Client: A tyrosine near the target's C-terminus meets both a helix and a strand of my 68-residue minibinder. The target is 5-hydroxyisourate hydrolase from Alphaproteobacteria.

Target: MSGRLTTHVLDTSIGFPAEGIRIALYSMENSDKNFIKELTTNSDGRTDQNLLNSEEFFFGHFELNFHVGEYLKSNINNFPNLQGLLYDVIPIKFTIFSDRNYHIPLLLSPFGYSTYLGS

Starting binder: DERIERTIRYIKEMLRDQVRDEYGGVDADSVKISEYVFDDDGNAILTINVYYRGEYVDQFTFIIPRQQ

This is the structural model for those sequences.
Amino acid sequence: MSGRLTTHVLDTSIGFPAEGIRIALYSMENSDKNFIKELTTNSDGRTDQNLLNSEEFFFGHFELNFHVGEYLKSNINNFPNLQGLLYDVIPIKFTIFSDRNYHIPLLLSPFGYSTYLGS
Amino acid sequence: DERIERTIRYIKEMLRDQVRDEYGGVDADSVKISEYVFDDDGNAILTINVYYRGEYVDQFTFIIPRQQ
């Protein structure tokens, strides 16, 4: 196949990419969660390798786990009314059902997150 | 606000990368802000239209939290 899976993490509380986020990818088969790969975001908030390259690409149900807890701890002192972290791991479940490029970003802050895939 | 402007630039670049990957090219009009407002809590609400070869193909809405 020729499709690939990529990601990008932006810290909206400061307006910069989030470096140092561990991202784990799993496939979901028969209610089982099967580890595929773990990458860490670089200074651009991207991964240096694709989460799935064309040789690894297949149709199925997947989960990305963004390990944001340690990253967000660096910001805890900027929010004195925040008594602890809201997020530790953010899971995003999705389906790959066509041979195309998939990009699943995370827009992250201590108070909320969002992701998107085109309509 | 410098934070909001940086965030907007990164969001637009992220969407331009997606257009380039999905359609094999991107131009100056591929990613355009269609709405930029603030809600009652001070959050910026950003709506962006995506075009390929002049045709509307998608829309995204983003919330940029207020300064804490």

Consultant: That is the target's Y116. Every structure and binding effect here is computed, not measured. Mutations are in the binder, and the partners they touch belong to the target.

Client: Take M14R, E22D, D58T and I64R. Helix residue M14 packs against H8, P105 and Y116, and strand residue D58 hydrogen-bonds to S119. I64 grazes T12; E22 has no steady partner. Should this mutant be avoided?

Consultant: Yes, predicted binding drops, and no reliable pose emerges. Burying arginine's charge at position 14 may be costly, though any of the four could contribute.

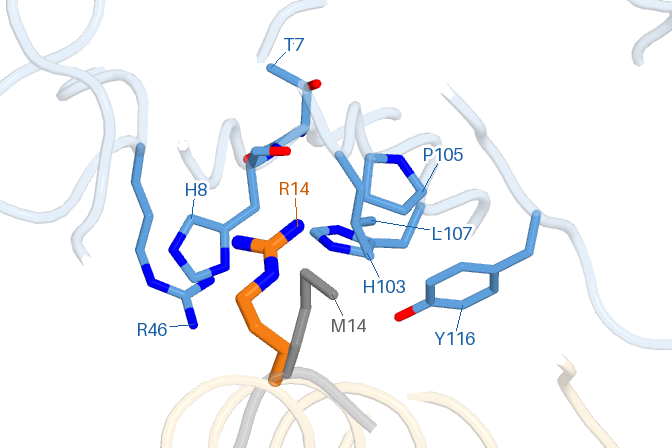
M14R overlaid on the earlier pose near target H8, P105 and Y116, with the old side chain gray, the new one orange and target residues blue. The close-ups each come from a single predicted structure, whose polar contacts are dashed; the description keeps to bonds found in a majority of the models.

Client: Back on the starting design, R6 hydrogen-bonds to I14's backbone, D58 holds S119, and in the tail P65 brushes T12 and S109 while Q68 touches F111. Do R6E, D58R, P65H and Q68S leave binding intact?

Consultant: No, they are predicted to impair it, leaving the placement uncertain. Both charge reversals disturb hydrogen-bonding positions, a plausible cause.

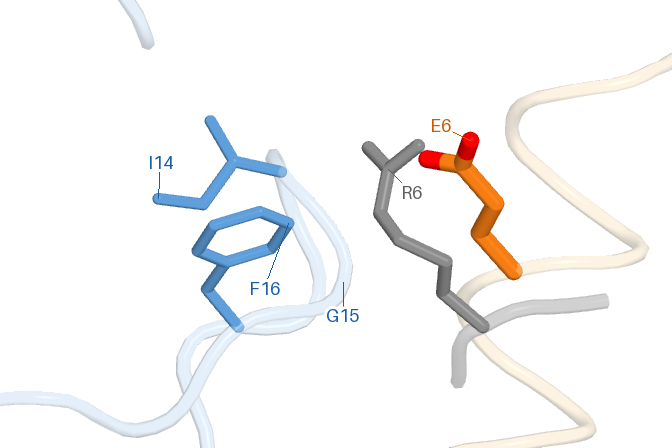
R6E beside target I14, G15 and F16.

Client: R3 hydrogen-bonds to T12's backbone and lies against S13 and I14; Q59 hardly reaches S119. Is the R3K, Q59I mutant predicted to bind more strongly?

Consultant: No, it appears weaker, with no dependable pose. Lysine keeps the charge but may miss arginine's reach and bonding geometry.

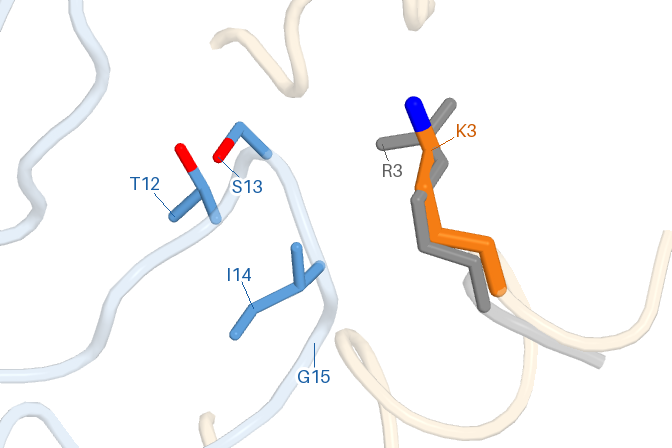
R3K near target T12, S13 and I14.

Client: R6 also rests on G15 and F16, and T7 on T12. Is R6I with T7E expected to enhance or reduce affinity?

Consultant: Expected to reduce it, and the docking is unresolved. Isoleucine's side chain cannot hydrogen-bond, and glutamate may crowd T12.

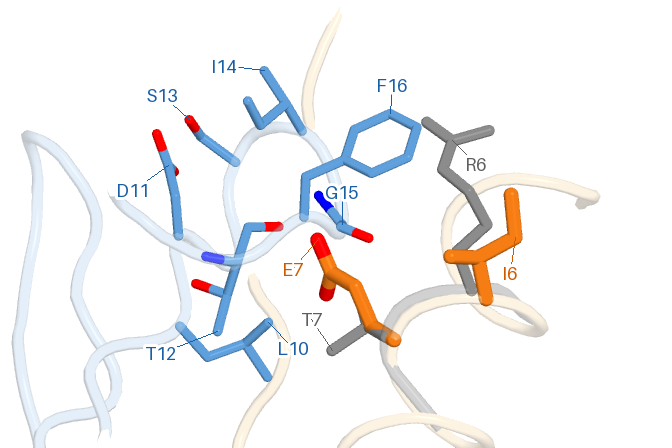
R6I and T7E overlaid on the earlier pose along target L10 to F16.

Client: Next come M14F, D17E, Q18D and Q67I. M14 sits by H8, P105 and Y116, D17 forms a salt bridge with R46, Q18 skims H103, Y116 and G118, and Q67 has no steady contact. Should these be avoided?

Consultant: No, they boost predicted binding, making this the best design so far. F14 packs on H8, L10 and P105, E17 keeps the bridge, D18 meets S119, and I67 reaches S13, F79 and F111. Binder P65 gains F111, while binder F60 loses G118. Added hydrophobic packing probably helps, but the credit cannot be divided.

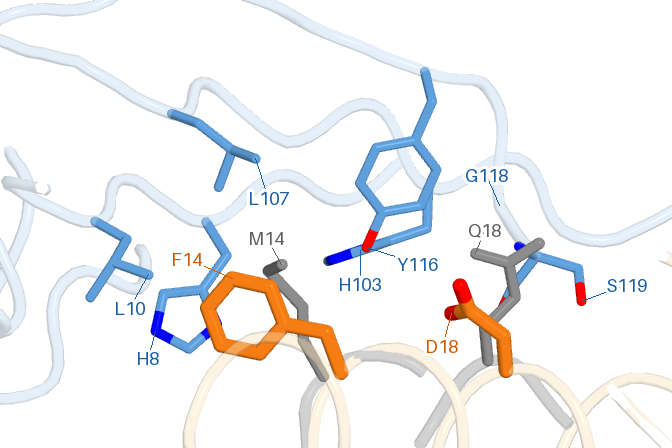
M14F and Q18D near target H8, L10, Y116 and S119.

Client: Building on that, do R3S and E17V leave binding intact? R3 bonds to T12's backbone, and E17 pairs with R46.

Consultant: No, modelled binding suffers and the pose is doubtful. Serine is probably too short for that bond, and valine cannot form a salt bridge.

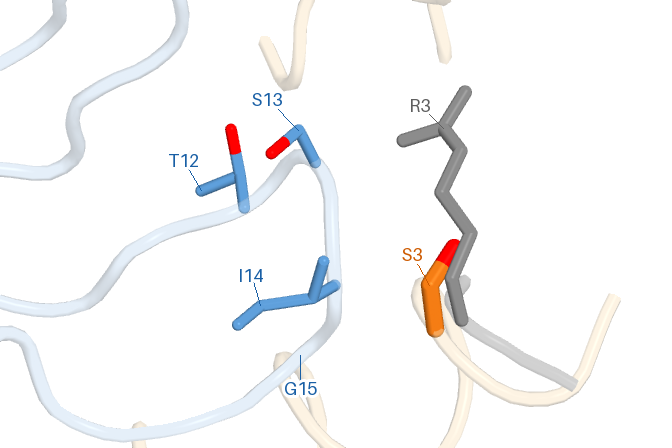
R3S beside target T12, S13 and I14.

Client: On the strand, F62 covers L107 and Y116, while I63 grazes S114. Is the F62W, I63S mutant predicted to bind more strongly?

Consultant: No, it appears far weaker, without a credible pose. Tryptophan may overfill the space, and serine may destabilize the strand.

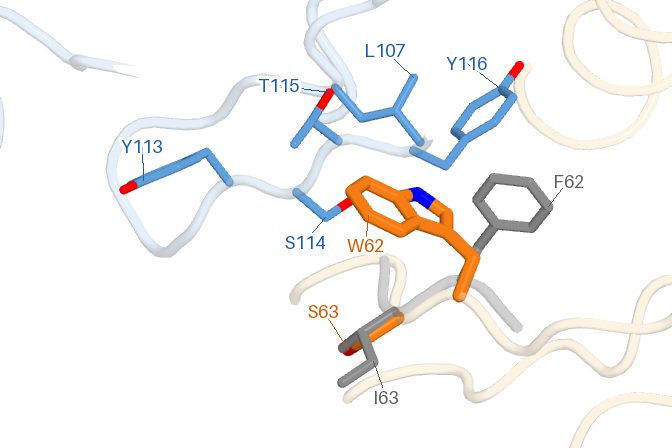
F62W and I63S overlaid on the earlier pose near target L107, S114 and Y116.

Client: Y10 lies across L10, G15 and P17; I64 just reaches T12. Should I expect Y10W with I64Q to raise or lower affinity?

Consultant: Expect a large reduction, with no settled placement. The bigger ring may fit this surface poorly, or glutamine may weaken the binder's own packing.

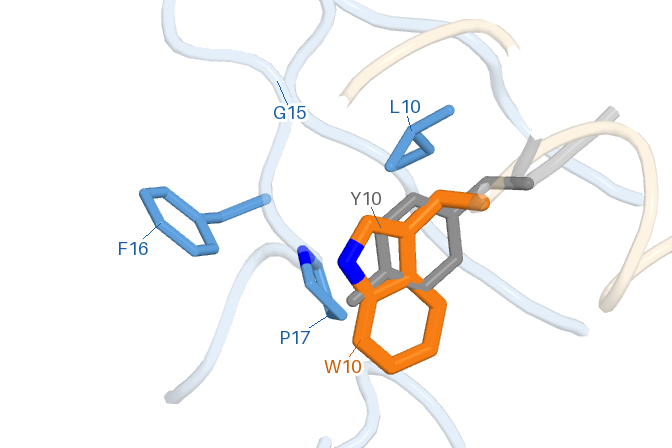
Y10W against target L10, G15, F16 and P17.

Client: Should Y10R with D18I be avoided? That replaces the same ring and the aspartate touching S119.

Consultant: Yes, computed binding falls, and the arrangement is unclear. Arginine likely suits that largely nonpolar patch less well, while isoleucine removes a polar group near the target's terminus.

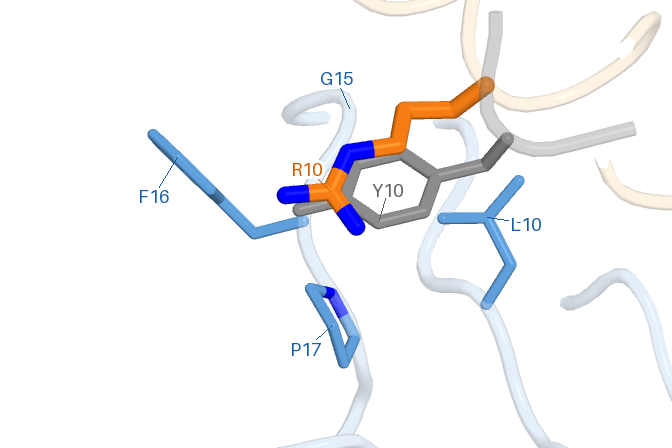
Y10R by target L10, G15, F16 and P17.

Client: E17 bridges to R46, and P65 rests on F111 and G112. Does binding survive E17D with P65V?

Consultant: No, it is predicted to weaken sharply, with no trustworthy pose. Aspartate made that bridge in the starting design, so I suspect the loss of proline's rigidity.

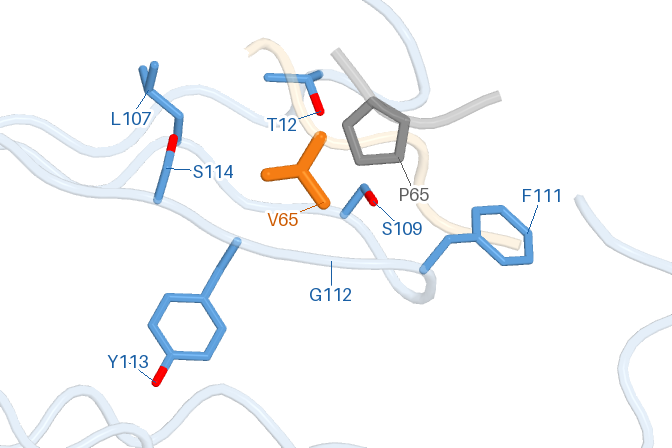
P65V overlaid on the earlier pose near target S109, F111 and G112.

Client: D18 touches S119, and D21 forms a salt bridge with R4. Is the D18N, D21T mutant predicted to bind more strongly?

Consultant: No, it appears much weaker and cannot be placed reliably. Two negative charges disappear, possibly mattering at one position more than the other.

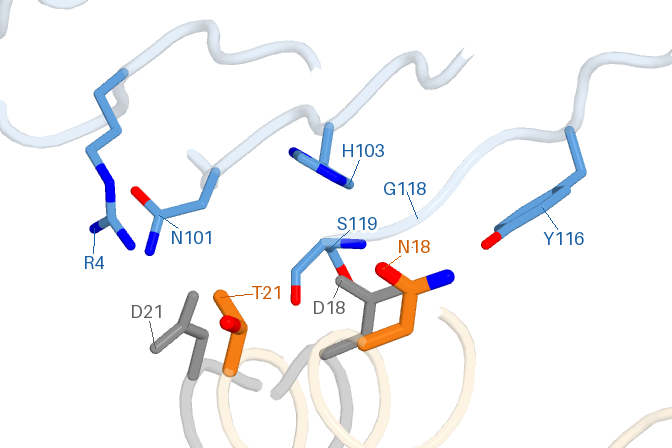
D18N and D21T near target R4, N101 and S119.

Client: T7 touches T12, while loop residue D41 has no steady partner. Are T7S and D41N expected to enhance or reduce affinity?

Consultant: Expected to enhance it, so both carry forward. S7 still touches T12 and N41 remains unengaged; the contacts don't explain the gain.

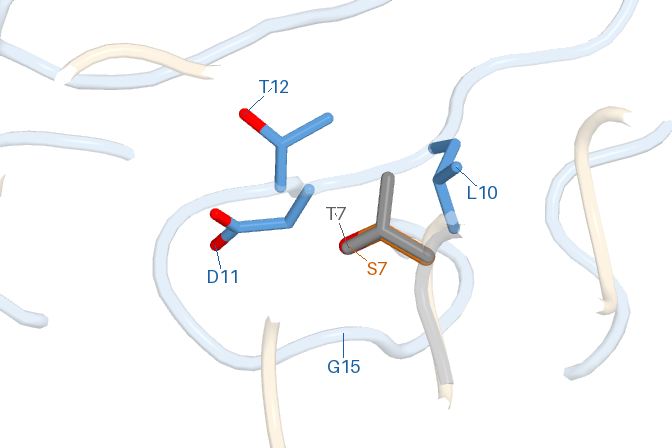
T7S beside target L10, D11, T12 and G15.

Client: In that design, L15 packs on Y116 and D18 on G118. Should I avoid L15I with D18T?

Consultant: Yes, predicted binding drops steeply. Both new residues touch Y116, I15 adds a backbone hydrogen bond to it, and binder F14 gains L107. However, binder S7 loses T12, P65 loses G112 and I67 loses F111. Two beta-branched residues may shift the helix, loosening distant contacts.

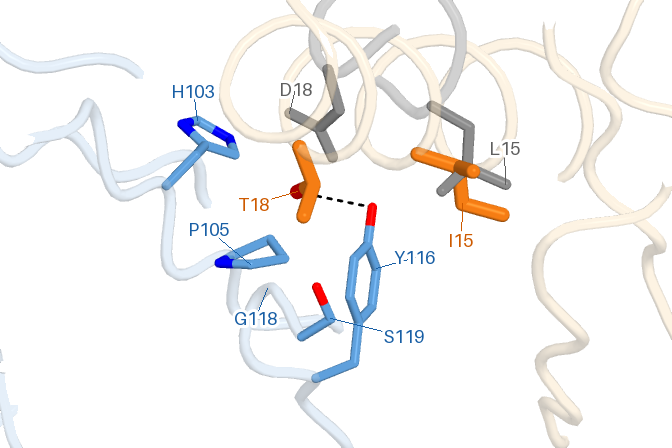
L15I and D18T near target Y116, G118 and S119.

Client: Do R3E, D18Y, P65R and I67R leave binding intact? R3 bonds to T12, D18 meets G118, P65 covers S109, F111 and G112, and I67 touches F79 and F111.

Consultant: No, the prediction is far poorer, with no convincing pose. Charges replace nonpolar groups beside the target's phenylalanines, though the charge reversal or bulky tyrosine could also hurt.

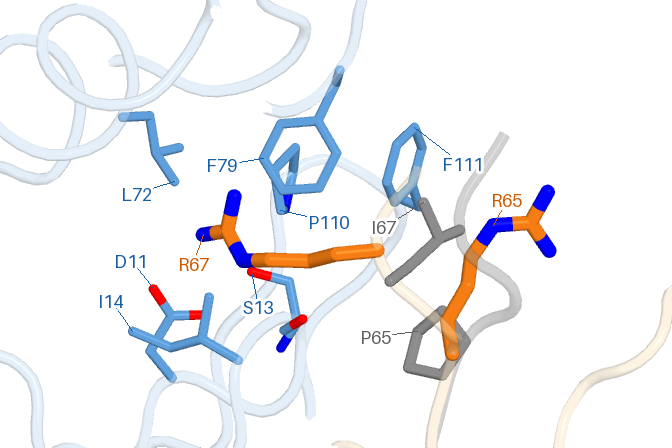
P65R and I67R overlaid on the earlier pose near target F79 and F111.

Client: With D18 on G118 and P65 on that same loop, is the D18E, P65Q mutant predicted to bind more strongly?

Consultant: No, it appears far weaker, its position uncertain. Glutamate preserves the charge, so its extra length or the missing proline may be responsible.

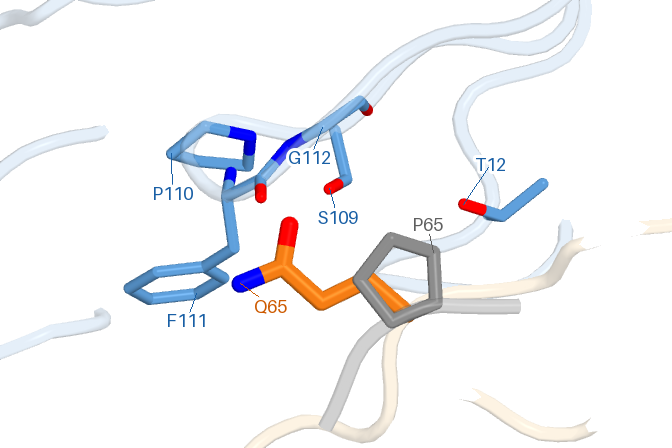
P65Q overlaid on the earlier pose near target S109, F111 and G112.

Client: D21 pairs with R4, while E22 now pairs with R100 and touches S119. Are D21S and E22Q expected to enhance or reduce affinity?

Consultant: Expected to enhance it, giving a new best design so far. Both salt bridges go, but S21 hydrogen-bonds to N101 and S119's backbone, Q22 to S119, and binder D18 to S119's backbone. Neutral polar groups may suit the target's acidic chain end better.

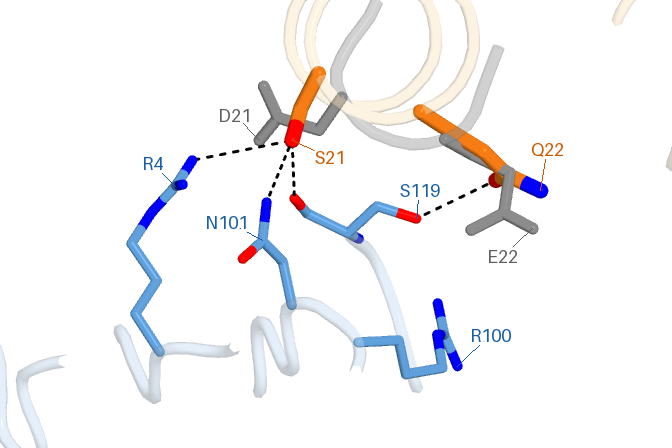
D21S and E22Q among target R4, R100, N101 and S119.

Client: From there, should R6V with Y10V be avoided? R6 bonds to I14's backbone, and Y10 spans L10, G15, F16 and P17.

Consultant: Yes, modelled binding falls heavily, and no clear pose results. Valines probably supply neither the hydrogen bond nor the broad packing surface.

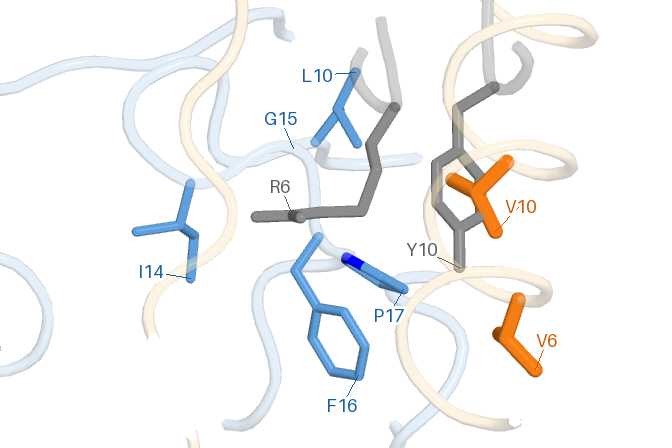
R6V and Y10V near target L10, I14, G15, F16 and P17.

Client: Neither loop residue G25 nor strand residue Y56 steadily touches the target. Do G25E and Y56F leave binding intact?

Consultant: Yes, and they improve it in the prediction, so both stay. Neither gains a steady contact, leaving the benefit unexplained by the interface.

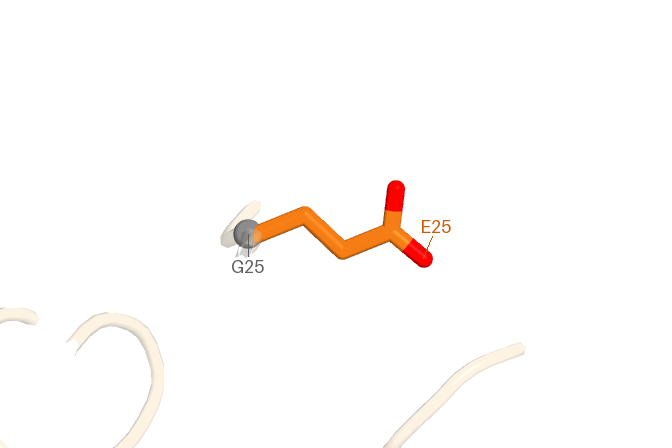
G25E, with no target residue close enough to draw.

Client: Which design is best overall?

Consultant: That last mutant, predicted to bind far better than the start, with a confidently modelled interface. It carries T7S, M14F, D17E, Q18D, D21S, E22Q, G25E, D41N, Y56F and Q67I.

Final binder: DERIERSIRYIKEFLREDVRSQYGEVDADSVKISEYVFDDNGNAILTINVYYRGEFVDQFTFIIPRIQ

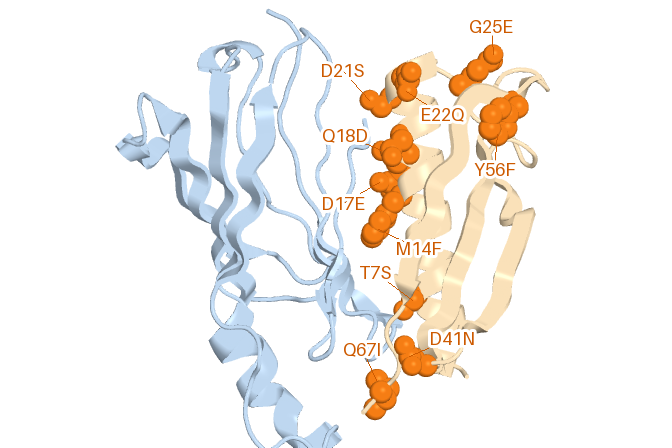
The final complex, with the target pale blue, the binder pale orange and side chains that differ from the start as orange spheres.

Client: What does this target want from a binder?

Consultant: The predictions favor a hydrophobic center: binder Y10, I11, F14, F60 and F62 against target H8, L10, P17, L107 and Y116. At one edge, binder R3, R6 and S7 hydrogen-bond to the backbone of target T12 and I14. At the other, acidic E17 pairs with target R46, while D18 and neutral, polar S21 and Q22 surround target S119. In the tail, rigid P65 and hydrophobic I67 cover target F111.

Since mutations always came in groups, individual preferences remain inferences. Still, the predictions argue against replacing the binder's R3, R6, Y10, D18 or P65, enlarging F62, or putting charge at positions 14 and 67.